Editing a minibinder against the oxalurate catabolism protein HpxZ

The target was the oxalurate catabolism protein HpxZ from Gammaproteobacteria.

Target sequence: MQVNQADAWASLNQAFERYEAALVSNDLAVLDELFWQSPHTVRYGPTEHLYGTQQIQVFRQQRPSTGLQRRICERSLTSFGTDAAVAHMVFHRDGVQRAGRQTQTWMRLDGQWRIVSAHVSWGDL

Starting binder sequence: QNFFKYIVLVLIDGSEPAKEKVLKILEEMAEENGEDAQELVDIFLDYADQLEENGGEFDEELYEQFMQAMEEQSKKFPGSVEDAIDKILSFFMD

Backbone model:
Amino acid sequence: MQVNQADAWASLNQAFERYEAALVSNDLAVLDELFWQSPHTVRYGPTEHLYGTQQIQVFRQQRPSTGLQRRICERSLTSFGTDAAVAHMVFHRDGVQRAGRQTQTWMRLDGQWRIVSAHVSWGDL
Amino acid sequence: QNFFKYIVLVLIDGSEPAKEKVLKILEEMAEENGEDAQELVDIFLDYADQLEENGGEFDEELYEQFMQAMEEQSKKFPGSVEDAIDKILSFFMD
């Protein structure tokens, strides 16, 4: 299994950037597309345990549609073969002293990169 | 400083369940910290009432007054306020 094979990594990076743009603009359709649409998808946040696509969709519908900008200050994308990857990032939000951090587990399913698991927490960076 | 702007965003642009969550977070903080923390709940409720009277539209002067009041009152309970802030900020995560 090749780590960071060039074509796999490049397509992963495109999916990652598309996710970030969709988050910042609160593009719910693109966010739903990029998250694995399954009862097995999991997203943990600082105070939320979301199991399956429906709970994730409800969470996004209830939050504000603005104020989602963040500045990514550290990023690591690692692909394993052609169909599995993890992304790590550290980010800041305006007016918030603590850094946030996120881990995303990506799988290439039916030729498309999808987030199958995500974890977001606060740190002290 | 600017982190209270996220409470304003919930009040202006959040769903009713999100607004209720913010209120409950602040009320739990007040129960744990007594009358001094209750003033943060009062500041939140006063601002929410004023926004409703204005049709829910952003008013820069009202916003500045809210931000100043929250910042000054929150200095009395830095640890408990920080926990409440973490909970409120989670609404903006994905």

All structures here were predicted, and every effect came from a computed assessment of the interface rather than a measurement.

The first variant carried N2S, in the binder's N-terminal loop, where Asn2 only grazed target Gly95. The edit was computed to be favorable. Ser2 made the same marginal contact, so the contacts did not explain the gain. This variant became the reference, meaning the best design so far and the basis for further edits and comparisons.

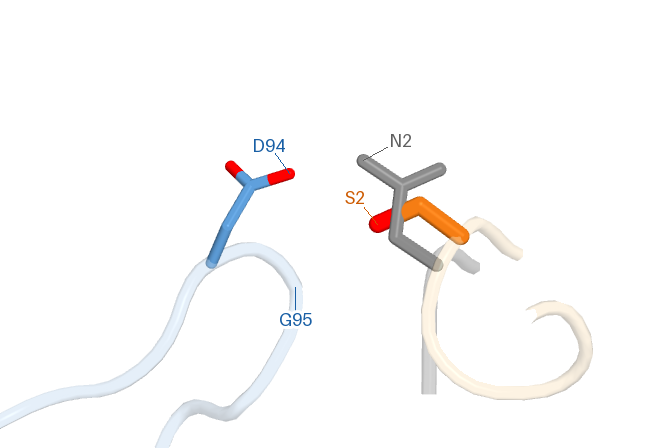
N2S near target Asp94 and Gly95, with the old side chain gray, the new one orange and target residues blue. Throughout, dashed lines are the polar contacts of just the one model drawn; the discussion ignores those that don't recur across predictions.

F92M changed a residue in the binder's fifth helix. Phe92 rested against target Pro64, Gly67 and Leu68 and made a backbone hydrogen bond to target Arg93. Predicted binding was greatly reduced, and the binder could no longer be placed with confidence. A flexible methionine probably could not replace the broad, rigid ring against this target loop.

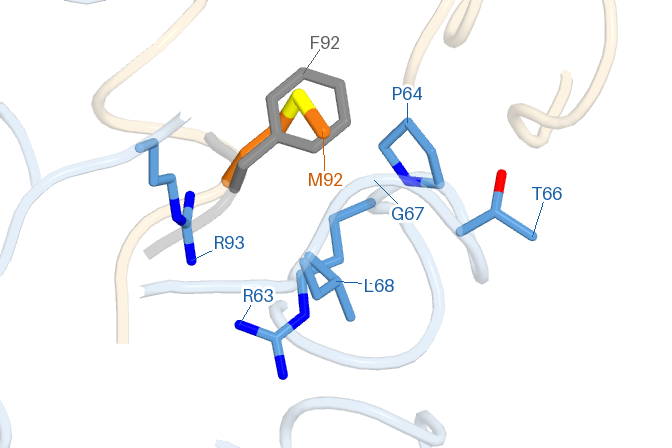
F92M with target Pro64, Gly67, Leu68 and Arg93.

D94F replaced the binder's C-terminal Asp94, which formed salt bridges with target Arg60 and Arg63, touched target Tyr19 and Leu23, and hydrogen-bonded to that tyrosine and, through its backbone, to target Arg43. The modelled interface deteriorated sharply. Phe94 lay against target Phe35, Arg43, Ile56, Phe59 and Arg60, but the salt bridges were gone, as was the backbone bond from binder Met93 to target Arg63. Nonpolar contact was apparently a poor trade for charge pairing in this arginine-rich pocket.

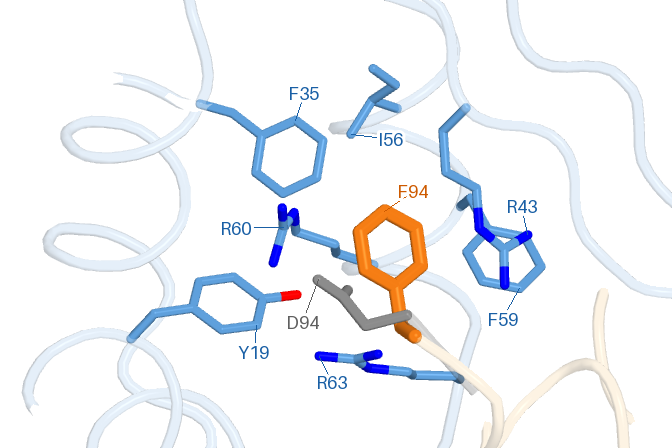
D94F among target Tyr19, Phe35, Arg43, Phe59, Arg60 and Arg63.

In the binder's second helix, P17D altered a proline that leaned on target Gln62. This was predicted to be deleterious. Asp17 still touched the glutamine, so the cost may have come from losing proline's rigidity near the start of the helix.

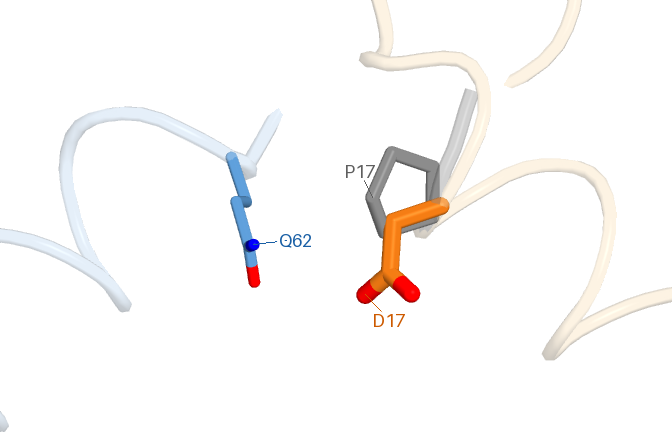
P17D beside target Gln62.

G14F put a large ring into a binder loop where Gly14 lightly brushed target Gln62 and Pro64. The edit was computed to be strongly unfavorable, and no reliable binding arrangement emerged. The loop may need glycine's small size or its unusual backbone angles to sit against the target.

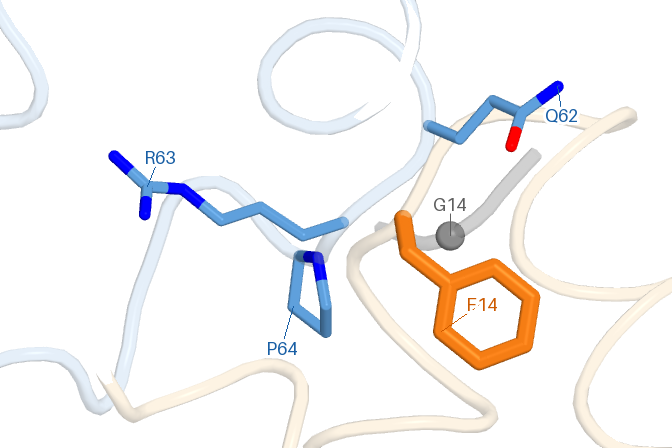
G14F with target Gln62, Arg63 and Pro64.

E82L replaced binder Glu82, a fifth-helix residue with no consistent target contact. It was expected to hurt. Leu82 made no lasting contact either, while backbone hydrogen bonds rearranged at the binder's C-terminus. An exposed leucine may suit this spot poorly, but the contacts offered no direct explanation.

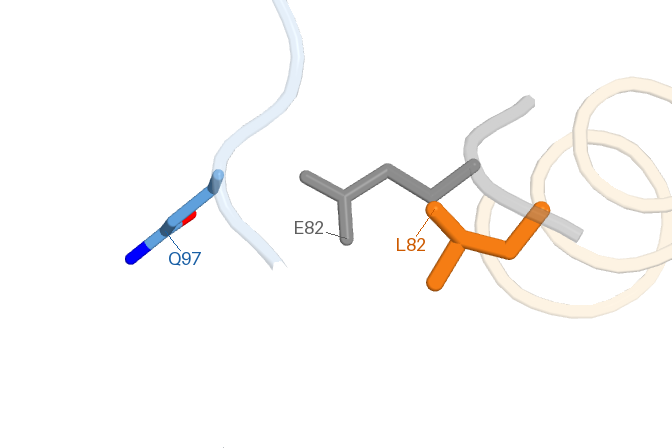
E82L near target Gln97.

K5V, in the binder's first helix, replaced a lysine that formed a salt bridge with the target's own Asp94. Predicted binding was reduced. Val5 had no stable contact with the target, suggesting that lysine's reach and positive charge were useful here.

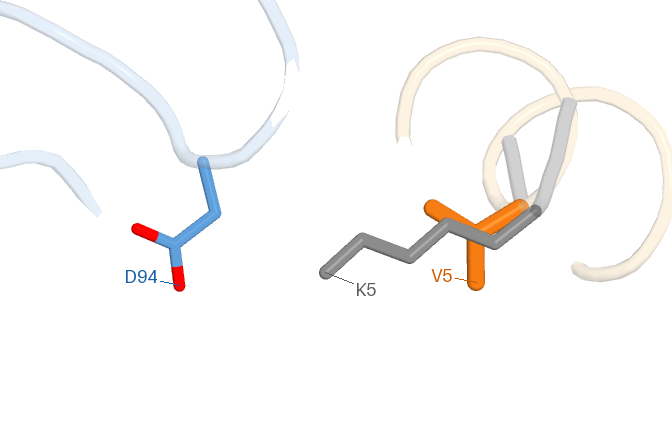
K5V with target Asp94.

D86L changed binder Asp86 in the fifth helix, which paired with target Arg98 and touched target Trp122. The modelled interface improved, and this variant became the reference. Leu86 lay against both target residues and made a backbone hydrogen bond to the tryptophan, while binder Glu82 took over the salt bridge to the arginine. Leucine probably gave the indole ring and the arginine's aliphatic stem a better nonpolar partner, with the charge still balanced from one helical turn away.

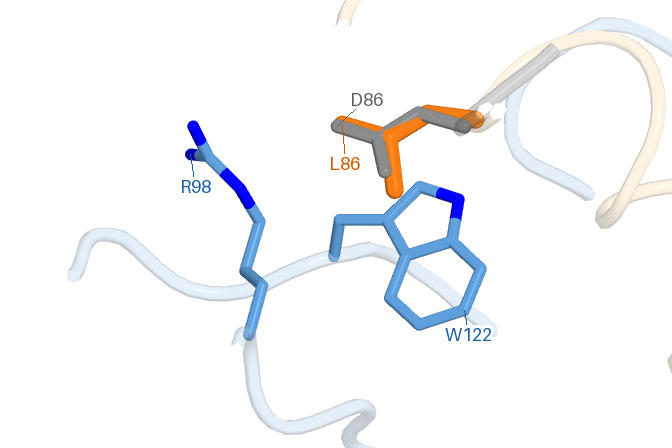
D86L with target Arg98 and Trp122.

D13M edited the end of the binder's first helix, where Asp13 touched target Pro64 and hydrogen-bonded to the Ser65 side chain and the Ser65 and Thr66 backbone in the same target loop. It was predicted to be deleterious. Met13 kept only the proline contact. The likely cost was the loss of a carboxylate that could accept hydrogen bonds from the loop.

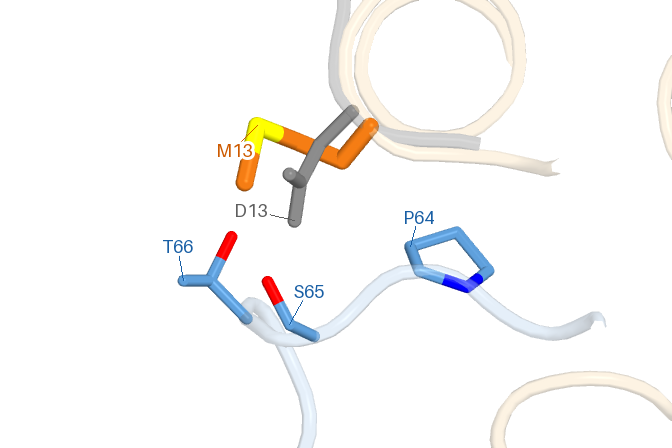
D13M against target Pro64, Ser65 and Thr66.

D94A shortened the binder's terminal aspartate, the partner of target Tyr19, Arg60 and Arg63. The result was computed to be unfavorable. Of the old contacts, Ala94 retained only the backbone hydrogen bond to target Arg43. Since alanine adds no bulk, this pointed to the value of the acidic side chain itself.

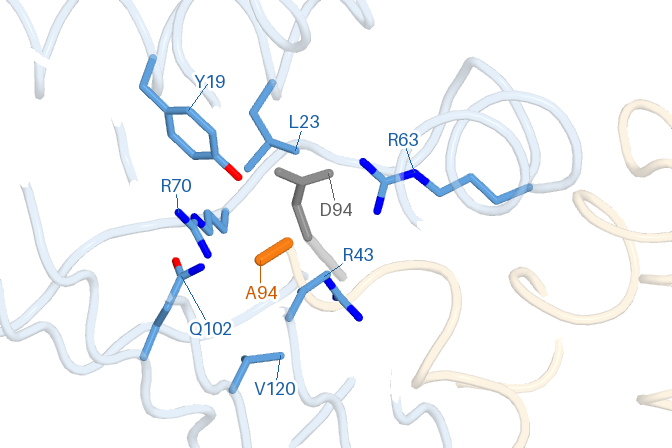
D94A among target Tyr19, Leu23, Arg43 and Arg63.

D94N swapped the same salt-bridging binder aspartate for an amide of nearly identical shape. Predicted binding was reduced. Asn94 touched and hydrogen-bonded to target Arg43, but lost the links to target Tyr19, Arg60 and Arg63. Size and polarity seemed insufficient without the side chain's negative charge.

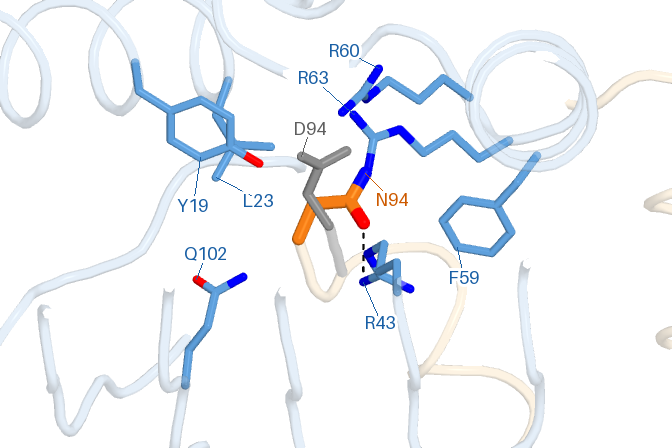
D94N among target Tyr19, Arg43, Arg60 and Arg63.

L86E placed an acid where binder Leu86 lay against target Arg98 and Trp122. This edit was expected to hurt. Glu86 touched both and formed a salt bridge with the arginine, but binder Glu82 lost its own, and the backbone bond to the tryptophan disappeared. The variant seemingly just moved a charge pair while giving up nonpolar surface.

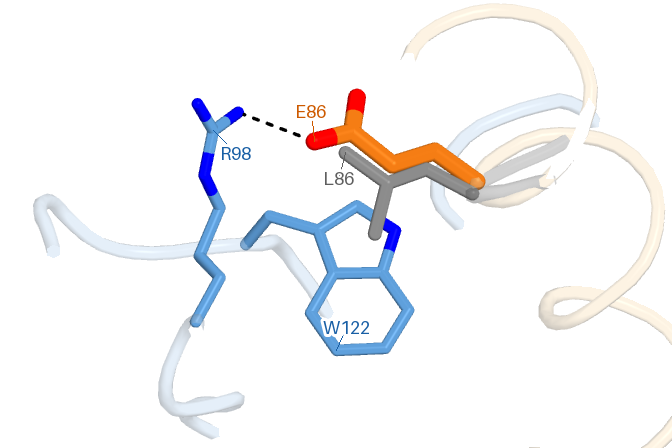
L86E with target Arg98 and Trp122.

K21Y changed binder Lys21 in the second helix, which had no persistent target contact in the reference. The modelled interface deteriorated. Tyr21 only skimmed target Thr47, and binder Asp13 lost its hydrogen bond to the target Thr66 backbone. Removing a positive charge near target Glu48 may have contributed.

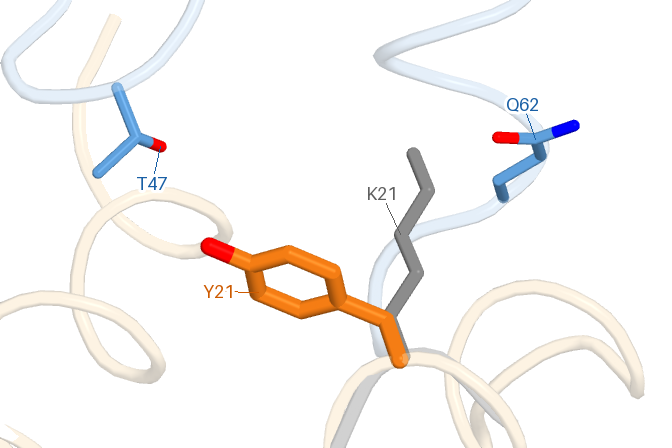
K21Y near target Thr47 and Gln62.

F91Y added a hydroxyl to binder Phe91, a fifth-helix residue in light contact with target Glu48, Phe59 and Arg63. It was computed to be unfavorable. Tyr91 settled against target Arg63, while the bond from binder Asp13 to target Thr66 was again absent. These small shifts gave no clear explanation.

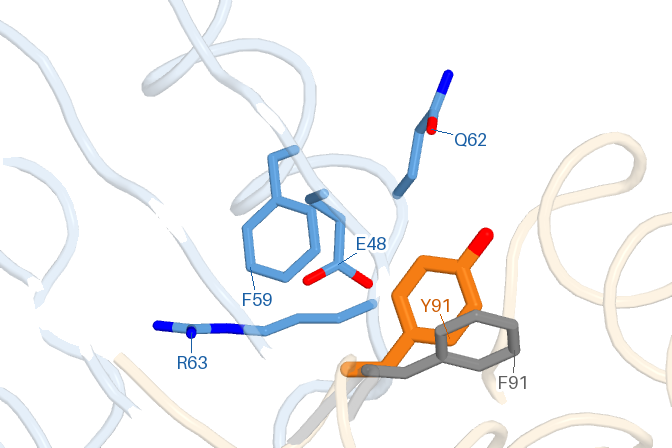
F91Y with target Glu48, Phe59, Gln62 and Arg63.

F3P came at the start of the binder's first helix, where Phe3 made only glancing contact with target Gly95 and Val96. It was predicted to be beneficial and joined N2S and D86L in the reference. Pro3 sat against target Gly95, binder Gln1 reached target Asp94, and binder Ser90 gained close contact with target Thr47. Proline is often well tolerated in a helix's first turn, and it may have steadied the N-terminus beside the target loop.

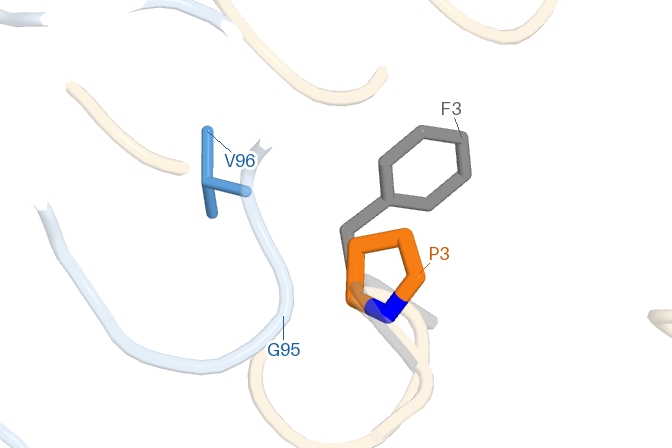
F3P beside target Gly95 and Val96.

F92R introduced a charge where binder Phe92 met target Pro64, Gly67 and Leu68. Predicted binding was severely reduced, and the binder's placement became uncertain. As with methionine, losing the ring was the likely problem, perhaps compounded by repulsion from nearby target arginines.

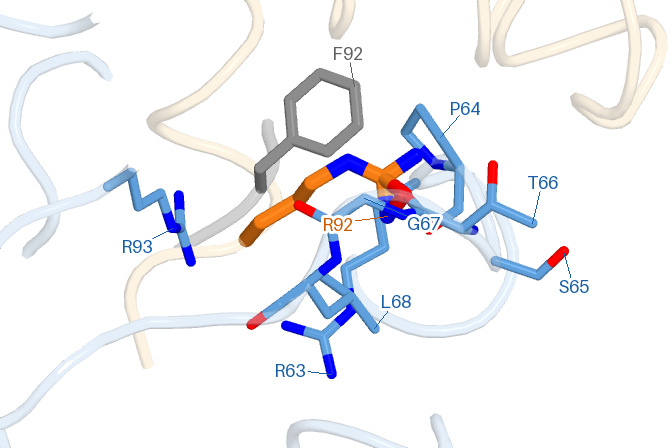
F92R with target Arg63, Pro64, Gly67, Leu68 and Arg93.

F92Y added a hydroxyl to that same binder ring against the target loop. The edit was expected to hurt, though less than methionine or arginine had. Tyr92 preserved all of phenylalanine's contacts, so they did not account for the decline. The hydroxyl may have been awkward to accommodate in a largely nonpolar site.

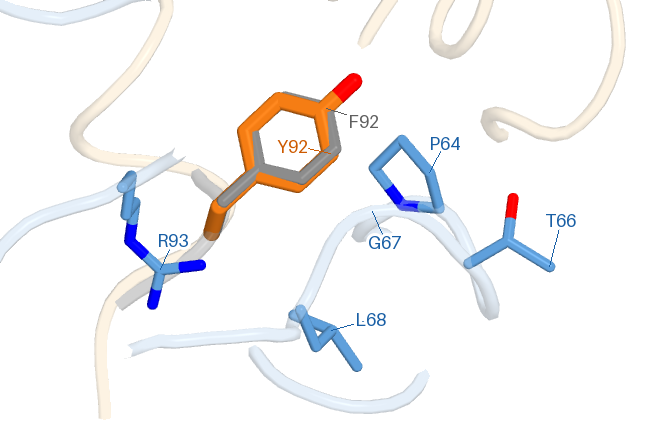
F92Y with target Pro64, Thr66, Gly67, Leu68 and Arg93.

A48K altered the binder's third helix, where Ala48 had no regular contact with the target. It was predicted to be about neutral and was not carried forward. Lys48 also stayed clear of the target, which probably explains the lack of effect.

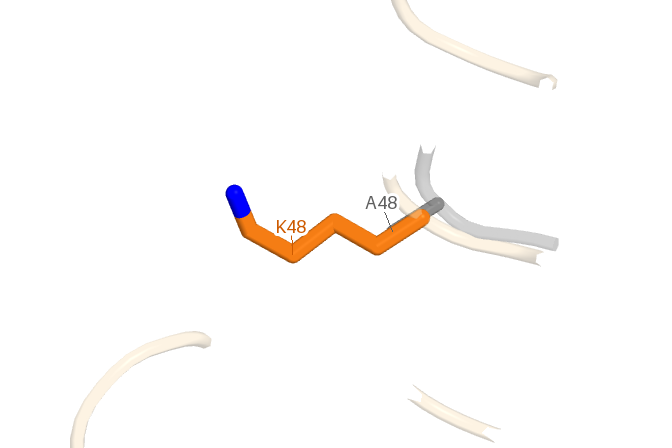
A48K, with no target residue close enough to be drawn.

L86Q put a neutral amide in place of the binder leucine lying against target Arg98 and Trp122. The modelled interface deteriorated. Gln86 kept leucine's contacts and added a hydrogen bond to the arginine, while contacts shifted at the binder's C-terminus, including the loss of backbone bonds to target Arg43 and Arg63. With aspartate, glutamate and glutamine all behind leucine, nonpolar character appeared to matter more here than an extra polar bond.

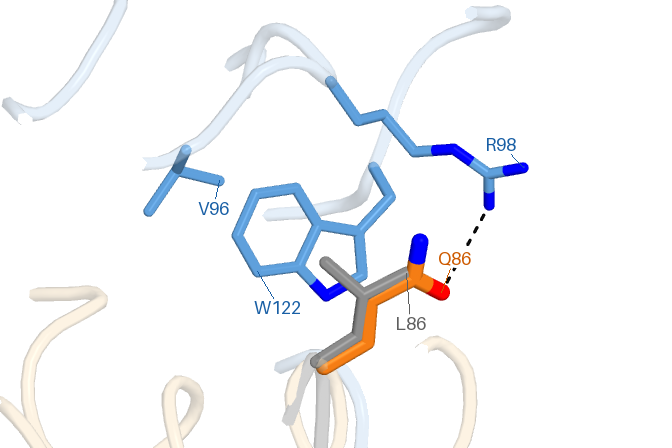
L86Q with target Val96, Arg98 and Trp122.

The best design overall combined N2S, F3P and D86L. Its predicted binding was greatly improved over the start, and its interface was modelled with confidence.

Final binder sequence: QSPFKYIVLVLIDGSEPAKEKVLKILEEMAEENGEDAQELVDIFLDYADQLEENGGEFDEELYEQFMQAMEEQSKKFPGSVEDAILKILSFFMD

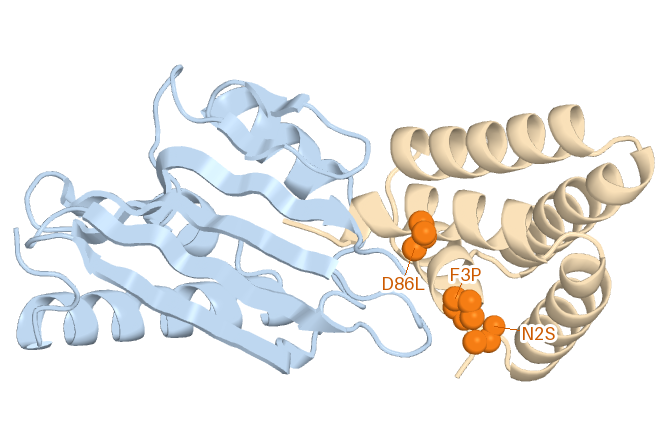
The final complex, with the target pale blue, the binder pale orange and the side chains changed by N2S, F3P and D86L as orange spheres.

Against this target, the predictions favored a binder anchored by its fifth helix and C-terminus. They preferred phenylalanine at binder position 92 against target Pro64, Gly67 and Leu68, and aspartate at 94 among target Tyr19, Arg43, Arg60 and Arg63. At 86 they favored leucine beside target Trp122, with binder Glu82 supplying the charge partner for target Arg98. Binder Leu89, Ser90 and Met93 also sat in the interface, although no variant tested them.

Elsewhere on the binder, the predictions favored Asp13 for hydrogen bonds to target Ser65 and Thr66, Gly14 and Pro17 near target Gln62, and Ser2 and Pro3 near target Gly95. They also favored keeping binder Lys5 and Lys21, which paired with target Asp94 and Glu48, respectively, in the final model. The changes most worth avoiding were loss of the ring at binder position 92, a bulky residue at 14 and an aromatic in place of the acid at 94. Smaller predicted penalties came with alanine or asparagine at 94, polar side chains at 86 and an added hydroxyl at 91 or 92.